Biochemist: How does a nanobody grip a sheet whose exposed strands mix hydrophobic side chains with acids and arginines? It must cover the greasy patches without stranding the charges. The target is an archaeal DUF3168 domain-containing protein.

Target sequence: MGFYEVYKGFFEAFKTKMEEIEALKQVVLGERFKLAKLPLAIINPTETMISQEHIGSKLRLTVSFDVILVIRETEPEDWFENILTVMASVVDKVLQDRTVNEKCKDIIPVRFMPGEVRFADKMYYGGLIEFRALIFYSP

Starting nanobody: QVQLQESGGGLVQAGGSLRLSCAASGNIDSIGGMGWYRQAPGKEREFVAAIYRNGVEVYADSVKGRFTISRDNAKNTVYLQMNSLKPEDTAVYYCASASQDYWGQGTQVTVSS

Predicted structure:
């Protein structure tokens, strides 16, 4: 199995996990999507660091990515409790299976930041959750 | 092997504006987004804003409505337009990759009352 299939397989499994979250109405992976339903999770790969695991050919992949939550268009009054509930459900779902259906050795949330998201010239309440996944790859 | 270079910092009076720039070079195809962080004296570094390849922008609540992040892909440069500046915005501003594996050297922004 080549590098692309390993990398893509992880993100497809992660997307499937996100799609199991009842609070999310749409989940997208990568750079192309239409914003059709809210709450929306956008899975944005950011970086993969590659290192030698030990002696031999086994590689350690540290896969970093951000999950951007788009929950609601902003209004004069904050809707903070719902934002936190949806964001926390993403973290909880990931921690229920830290192997992401056996596609990584481990995954951890490394940042949890409620905030505002702008897309398609509109502002939304939502936020960012950064994840880091560990994958061992033998070419 | 990504280098980030900030510019545009300086001294400005409260209510004023500054525009920061972050030029990226090297293996820039390996990064999926860029952002800005800031650190005031005696405080921990905090997130300000990020922009991703798909055009999604994320902002911290503290800069809501005042700061705008943007990108010029032809120049591999990300900008932070800072309007309605307050003394509380005084800090060293850092450009970083979204994964935070690459950082610039920082640029000082000082907002006088």
């Amino acid at each position: 199995m080549g590098f692309y299939e390993v990398y893509k397989g992880f993100f497809e499994a992660f997307k499937t996990k996100m799609e199991e979250i009842e609070a999310l109405k749409q989940v997208v992976l990568g750079e192309r999507f239409k914003l059709a339903k809210l709450p929306l999770a956008i899975i944005n790969p950011t970086e993969t660091m590659i290192s030698q695991e030990h002696i031999g050919s086994k590689l350690r992949l540290t896969v970093s990515f951000d999950v951007i939550l788009v929950i609601r268009e902003t209004e004069p009054e904050d809707w903070f409790e719902n934002i936190l509930t949806v964001m926390a459900s993403v973290v909880d779902k990931v921690l229920q299976d830290r192997t992401v259906n056996e596609k990584c050795k481990d995954i951890i949330p490394v940042r949890f930041m409620p905030g505002e998201v702008r897309f398609a010239d509109k502002m939304y309440y939502g936020g960012l959750i950064e994840f880091r996944a560990l994958i061992f790859y033998s070419p | 092997q990504v280098q980030l270079q900030e510019s545009g910092g300086g001294l400005v009076q409260a209510g004023g504006s500054l525009r920061l720039s972050c030029a990226a070079s090297g293996n820039i195809d390996s990064i999926g987004g860029m952002g800005w962080y800031r650190q005031a004296p005696g405080k921990e570094r905090e997130f300000v804003a990020a922009i991703y390849r798909n055009g999604v922008e994320v902002y911290a609540d503290s800069v809501k409505g005042r700061f705008t992040i943007s990108r010029d892909n032809a120049k591999n440069t990300v900008y932070l337009q800072m309007n309605s500046l307050k003394p509380e915005d005084t800090a060293v501003y850092y450009c970083a990759s979204a994964s935070q594996d690459y950082w610039g050297q920082g640029t000082q922004v000082t907002v006088s009352s």

Structural biologist: Everything said here about binding, from structures to outcomes, is computed rather than measured. Numbering runs sequentially along each chain, not by an antibody scheme. Mutations are always in the binder, and each variant is built on and compared with the incumbent, the best design so far.

Biochemist: Take Tyr52 to Asp and Arg53 to Lys in CDR2, with Tyr102 to His in CDR3. Tyr52 lies against the target's Asn44, Asp66 and Ile68, hydrogen-bonding to Asp66. Arg53 touches the target's Glu31, and Tyr102 its Glu47.

Structural biologist: This variant is expected to reduce affinity greatly, and no reliable complex emerges. Asp52 would put an acid beside the target's Asp66, a plausible problem, though the mutations cannot be separated.

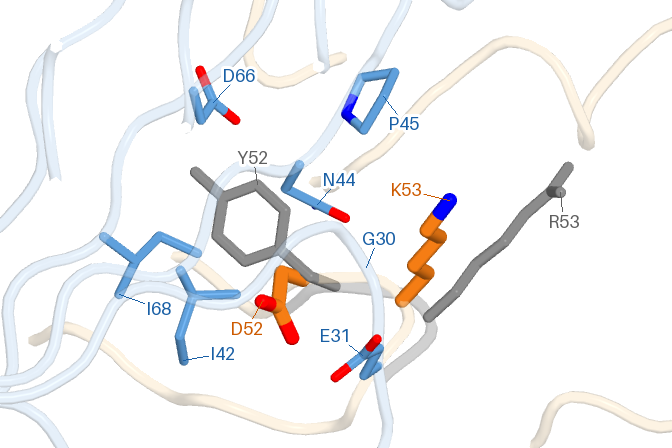
Tyr52 to Asp and Arg53 to Lys near the target's Glu31, Asn44, Asp66 and Ile68, with old side chains gray, new ones orange and target residues blue. Only one of the repeated predictions is pictured each time, with dashes for its possible hydrogen bonds; a bond that most other predictions lack is treated as absent in the text.

Biochemist: What about Gly32 to Gln, Gly55 to Met, Ser99 to Thr and Gln100 to Arg? Gly32 makes a backbone hydrogen bond with the target's Thr46, and Gly55 grazes its Arg118 and Phe119. Ser99 and Gln100 hydrogen-bond to its Glu47 and Glu130, respectively.

Structural biologist: Together they are expected to reduce affinity. Gln32 rests on the target's Pro45 and Thr46 without the backbone bond, Met55 contributes little contact, and Thr99 keeps serine's bond. Arg100 forms a salt bridge with Glu130 but approaches the target's Arg111 and Arg132, so repulsion may offset that attraction.

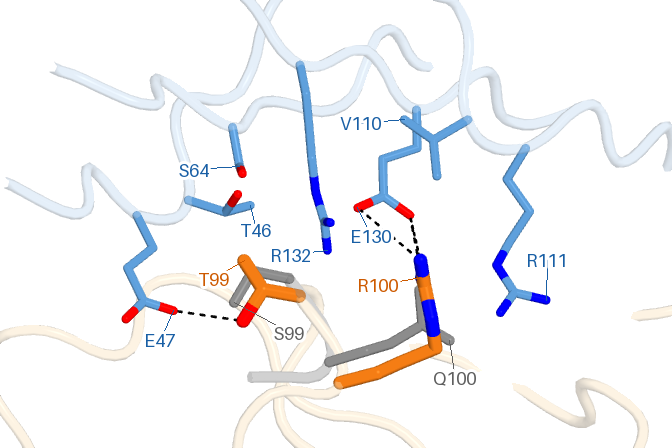
Ser99 to Thr and Gln100 to Arg beside the target's Glu47, Arg111, Glu130 and Arg132.

Biochemist: Consider Arg53 to Ser, Tyr59 to Trp and Ala98 to Ser. Arg53 contacts the target's Glu31, Tyr59 pairs backbones with its Glu116, and Ala98 sits against its Thr46.

Structural biologist: A large reduction in affinity is expected. Without a dependable binding geometry, the contacts cannot tell us which mutation matters.

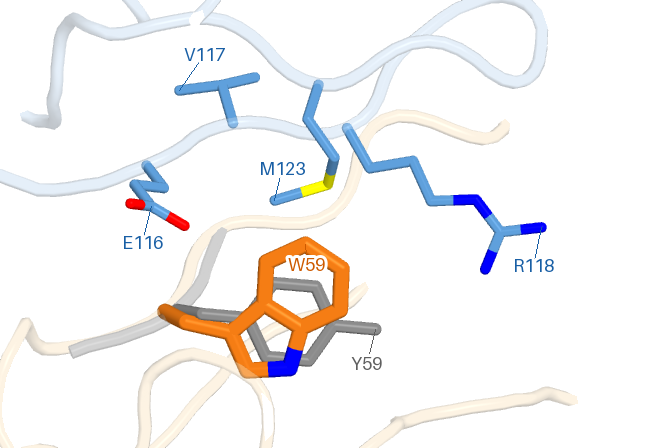
Tyr59 to Trp near the target's Glu116, Arg118 and Met123.

Biochemist: And Tyr52 to Phe alone? That keeps the ring lying on the target's Ile68 but removes the hydroxyl bonded to Asp66.

Structural biologist: It is expected to reduce affinity sharply, leaving the binder's placement uncertain. Since only the hydroxyl differs, its hydrogen bond probably helps anchor CDR2.

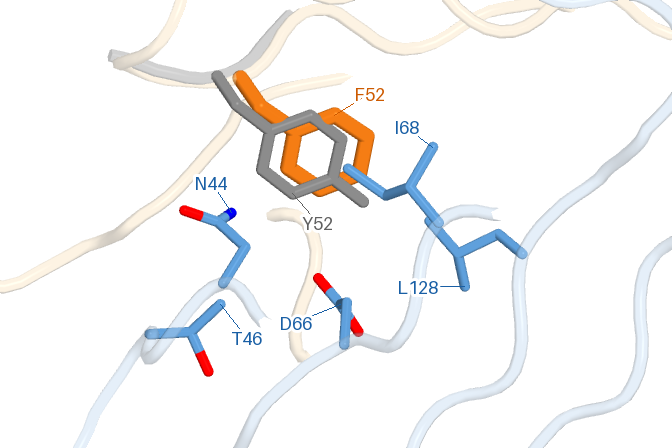
Tyr52 to Phe among the target's Asn44, Asp66, Ile68 and Leu128.

Biochemist: Tyr52 to Arg would replace the ring and hydroxyl with a positive charge facing the target's Asp66. How does that fare?

Structural biologist: It too is expected to reduce affinity greatly, with no trustworthy complex. Arginine can pair with aspartate, but presumably cannot reproduce a rigid ring that covers Ile68 while positioning a hydrogen-bond donor.

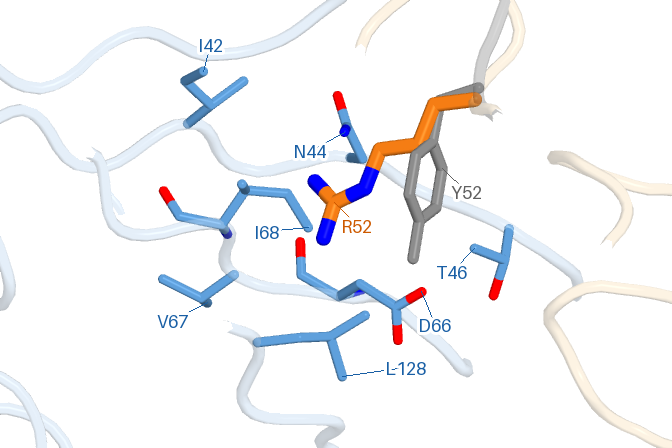
Tyr52 to Arg, overlaid on the earlier design's pose, near the target's Asn44, Asp66 and Ile68.

Biochemist: Now Ser30 to Thr and Ile31 to Leu in CDR1, plus Arg53 to Gly and Asp101 to Tyr. Ser30 skims the target's Thr46 and Glu47, Ile31 contacts Glu47, and Arg53 meets its Glu31. Asp101 touches its Met49 and lies near Glu47.

Structural biologist: This set is expected to enhance affinity and becomes the incumbent. Tyr101 lies against both Glu47 and Met49, while Thr30 and Leu31 make only glancing contact and Gly53 has no steady partner. The binder's Gly32 shifts its backbone bond from Thr46 to the target's Asn44, and the binder's Asn54 loses its bond to Asn44. Replacing a repelled acid with a broad ring plausibly helps, but no mutation is isolated.

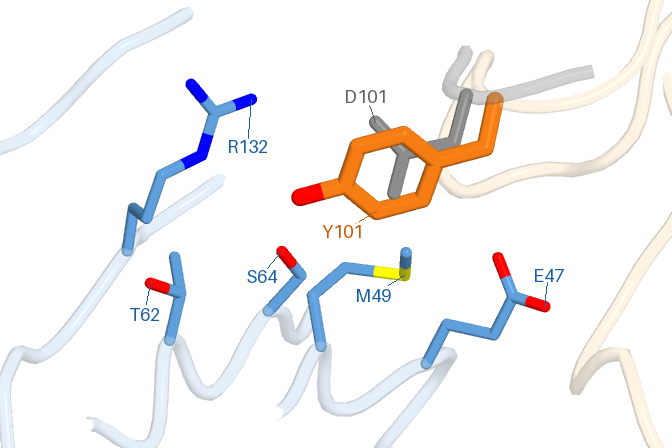
Asp101 to Tyr beside the target's Glu47, Met49 and Ser64.

Biochemist: What of Tyr52 to Gly, removing the side chain that meets the target's Asn44, Asp66 and Ile68?

Structural biologist: That is expected to reduce affinity severely, and the binder finds no convincing position. Glycine offers neither packing surface nor a hydroxyl, which probably explains the loss.

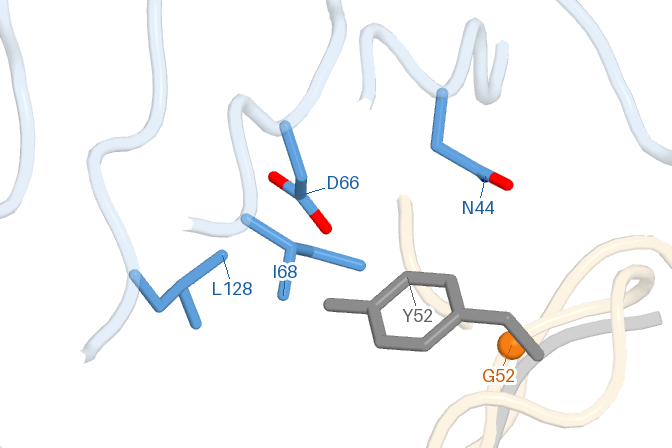
Tyr52 to Gly, overlaid on the earlier design's pose, with the target's Asn44, Asp66, Ile68 and Leu128.

Biochemist: Ser99 to Gly also removes a side chain, at a CDR3 position that hydrogen-bonds to the target's Glu47.

Structural biologist: This mutation is expected to enhance affinity, so it joins the incumbent. The Gly99 backbone bonds to the target's Glu47 and Arg132. The binder's Ser97 and the Tyr101 backbone also gain bonds to Glu47, and its framework Phe47 reaches the target's Leu128. Glycine's small size and flexibility probably let the loop settle against these charges.

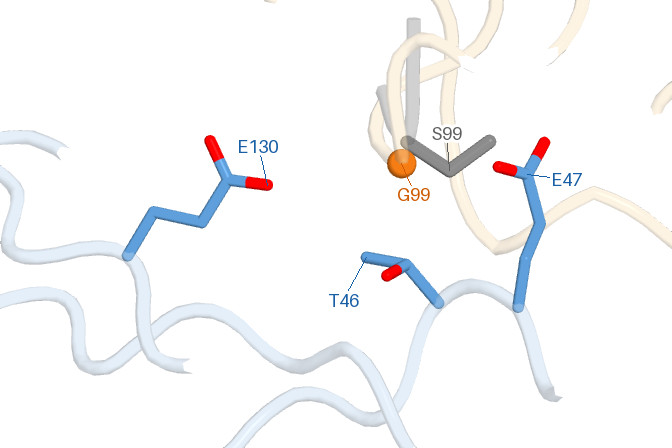
Ser99 to Gly near the target's Thr46, Glu47 and Glu130.

Biochemist: Suppose Gly99, with its backbone bonds to the target's Glu47 and Arg132, goes to Leu.

Structural biologist: Leucine is expected to reduce affinity greatly, and no credible complex remains. A bulky hydrophobic group probably crowds this polar spot and disrupts the backbone's approach.

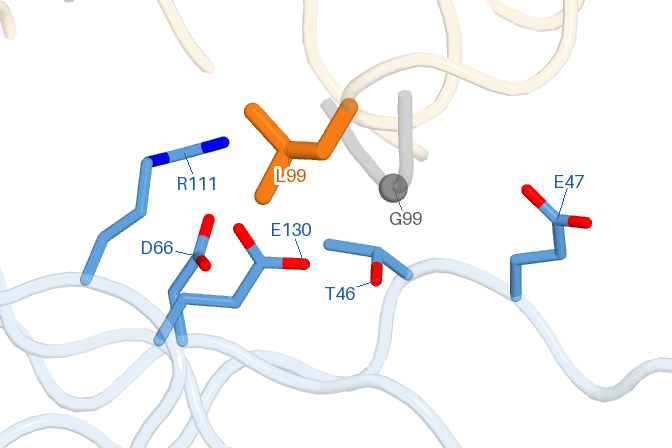
Gly99 to Leu among the target's Thr46, Glu47, Arg111 and Glu130.

Biochemist: How about Glu57 to Thr, Gly99 to Ser and Tyr101 to Lys? Glu57 has a salt bridge and backbone pairing with the target's Arg118. Gly99 bonds to its Glu47 and Arg132, while Tyr101 covers Glu47 and Met49 and hydrogen-bonds to its Ser64.

Structural biologist: Expect this combination to reduce affinity greatly. The geometry is too uncertain to read new contacts. Losing the salt bridge, the ring and glycine's flexibility could each contribute.

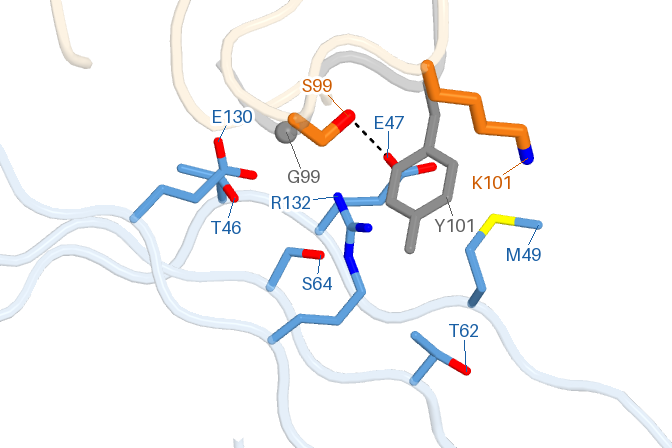
Tyr101 to Lys and Gly99 to Ser near the target's Glu47, Met49, Ser64 and Arg132.

Biochemist: What does Tyr59 to Phe do alone? Tyr59 pairs with the target's Glu116 through its backbone.

Structural biologist: Affinity is expected to stay about the same, and the incumbent stands. Phe59 keeps the backbone bond, suggesting that this hydroxyl is dispensable.

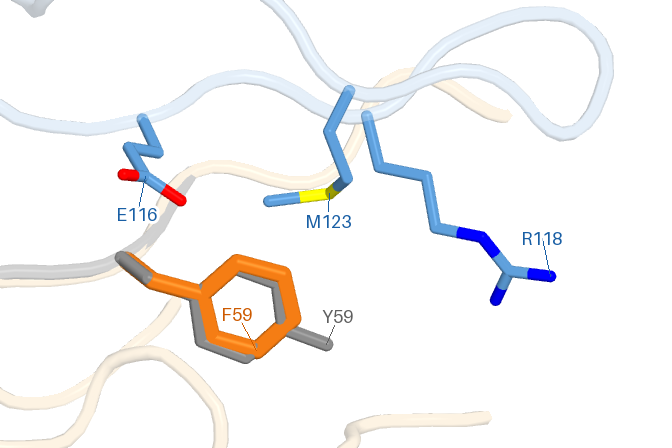
Tyr59 to Phe beside the target's Glu116, Arg118 and Met123.

Biochemist: And Thr30 to Ser, where threonine only brushes the target's Thr46?

Structural biologist: No appreciable change in affinity is expected, so threonine stays. Serine makes the same faint contact, and the methyl group apparently matters little at this edge.

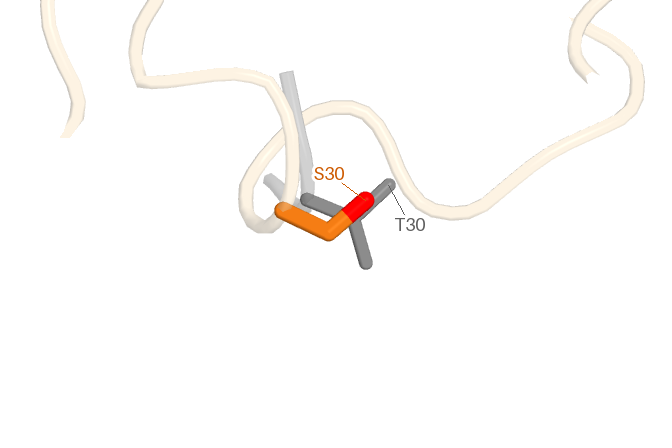
Thr30 to Ser, with no target residue close enough to be drawn.

Biochemist: Now combine Thr30 to Ser and Tyr59 to Phe with Gly55 to Asp. Thr30 and Tyr59 meet the target's Thr46 and Glu116 as before, and Gly55 scarcely reaches its Arg118.

Structural biologist: The combination is expected to enhance affinity, and all three enter the incumbent. Asp55 forms a salt bridge with Arg32 in a target loop, and Phe59 adds contact with the target's Met123. The binder's Asn54 regains its bond to Asn44 and its Val56 reaches the target's Ile42, although its Gly32 and Phe47 let go of Asn44 and Leu128, respectively. Because the other mutations are neutral alone, Asp55 is the likeliest contributor, though they may act together.

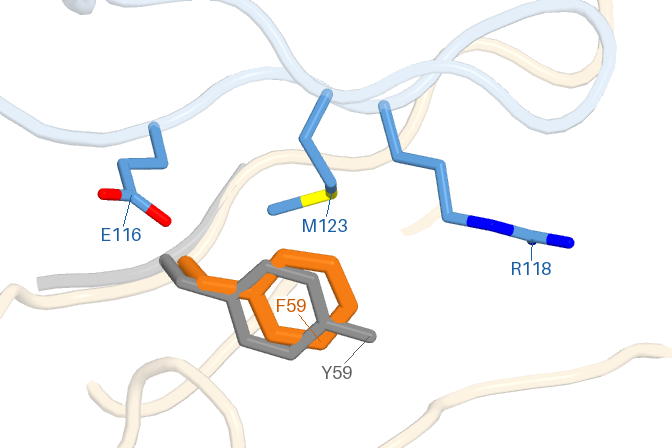
Tyr59 to Phe in the combined variant, near the target's Glu116, Arg118 and Met123.

Biochemist: Take Tyr52 to Phe, Gly53 to Val and Ser97 to Asp. Tyr52 bonds to the target's Asp66, the Gly53 backbone now to its Arg32, and Ser97 to its Glu47.

Structural biologist: These are expected to reduce affinity substantially. Phe52 rests on the target's Ile68 and Leu128 without bonding to Asp66, Val53 has no lasting contact, and Asp97 places negative charge near Glu47. Lost hydrogen bonds and added repulsion probably share the cost.

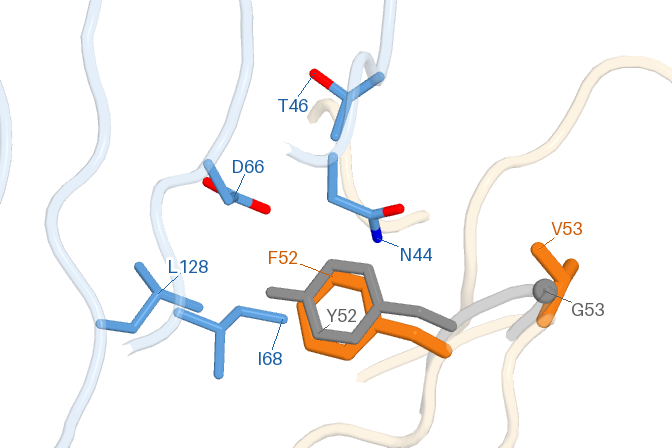
Tyr52 to Phe and Gly53 to Val near the target's Asn44, Asp66, Ile68 and Leu128.

Biochemist: What about Leu31 to Val, Asn54 to His, Phe59 to Ser and Gln100 to Leu? Leu31 touches the target's Glu47, and Asn54 leans on its Arg32 while bonding to Asn44. Phe59 meets its Glu116 and Met123, and Gln100 bonds to its Glu130.

Structural biologist: Again the mutations are expected to reduce affinity greatly. Val31 retains its contact, but His54 moves to the target's Gly30 and Phe33 and bonds to the Glu31 backbone. Ser59 loses the backbone pairing and Met123, while Leu100 lies against the target's Arg111 with no bond to Glu130. Even the unchanged Tyr52 loses Asp66, suggesting a CDR2 shift that cannot be assigned to one mutation.

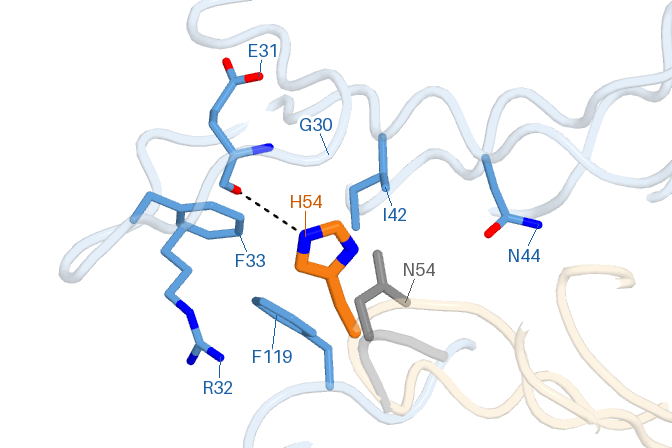
Asn54 to His near the target's Gly30, Glu31, Arg32, Phe33 and Asn44.

Biochemist: And Leu31 to Phe, at that contact with the target's Glu47?

Structural biologist: It is expected to leave affinity essentially unchanged, so leucine stays. Phe31 also rests on Glu47, and the larger ring apparently finds nothing more to grip.

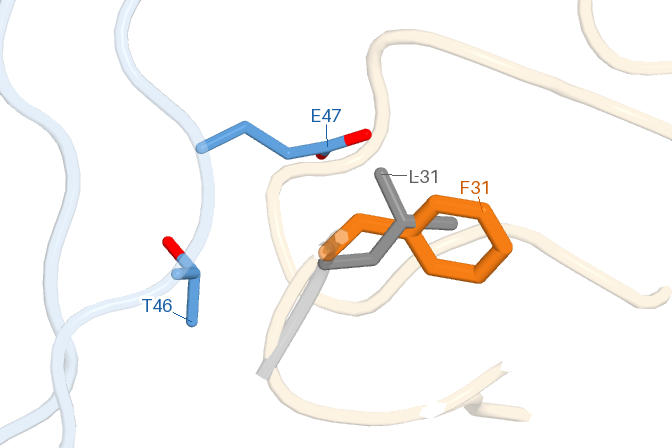
Leu31 to Phe beside the target's Thr46 and Glu47.

Biochemist: Which design comes out best overall?

Structural biologist: The incumbent carrying Leu31, Gly53, Asp55, Phe59, Gly99 and Tyr101, with position 30 back at serine. It is expected to enhance affinity greatly over the start, and its interface is confidently predicted.

Final sequence: QVQLQESGGGLVQAGGSLRLSCAASGNIDSLGGMGWYRQAPGKEREFVAAIYGNDVEVFADSVKGRFTISRDNAKNTVYLQMNSLKPEDTAVYYCASAGQYYWGQGTQVTVSS

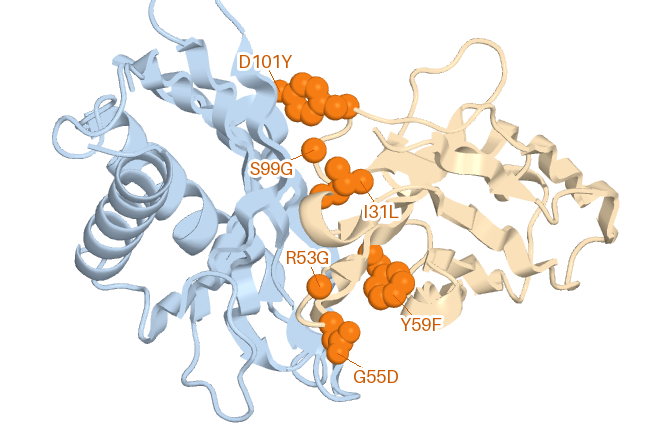
The whole final complex, with the target pale blue, the binder pale orange and side chains differing from the start as orange spheres.

Biochemist: So what does this target want from a binder?

Structural biologist: The predictions favor tyrosine at binder position 52, covering the target's Ile68 and hydrogen-bonding to Asp66, and glycine at 99, whose backbone meets the target's Glu47 and Arg132. Single mutations support those choices most directly.

The favored CDR2 also has Gly53 and Asn54 bonding to the target's Arg32 and Asn44, acids at 55 and 57 facing its Arg32 and Arg118, and valines at 56 and 58 on the hydrophobic patch around Ile68. Position 59 takes tyrosine or phenylalanine, pairing backbones with the target's Glu116. In CDR3, neutral Ser97 and Gln100 bond to the target's Glu47 and Glu130, while Tyr101 covers its Met49. Framework Tyr37 and Phe47 meet the target's Arg111 and Met113, and binder positions 30 and 31 tolerate modest changes.

The predictions argue against replacing Tyr52 or adding bulk at 99. Less directly, they disfavor acids near the target's Glu47 and positive charge beside its Arg111 and Arg132.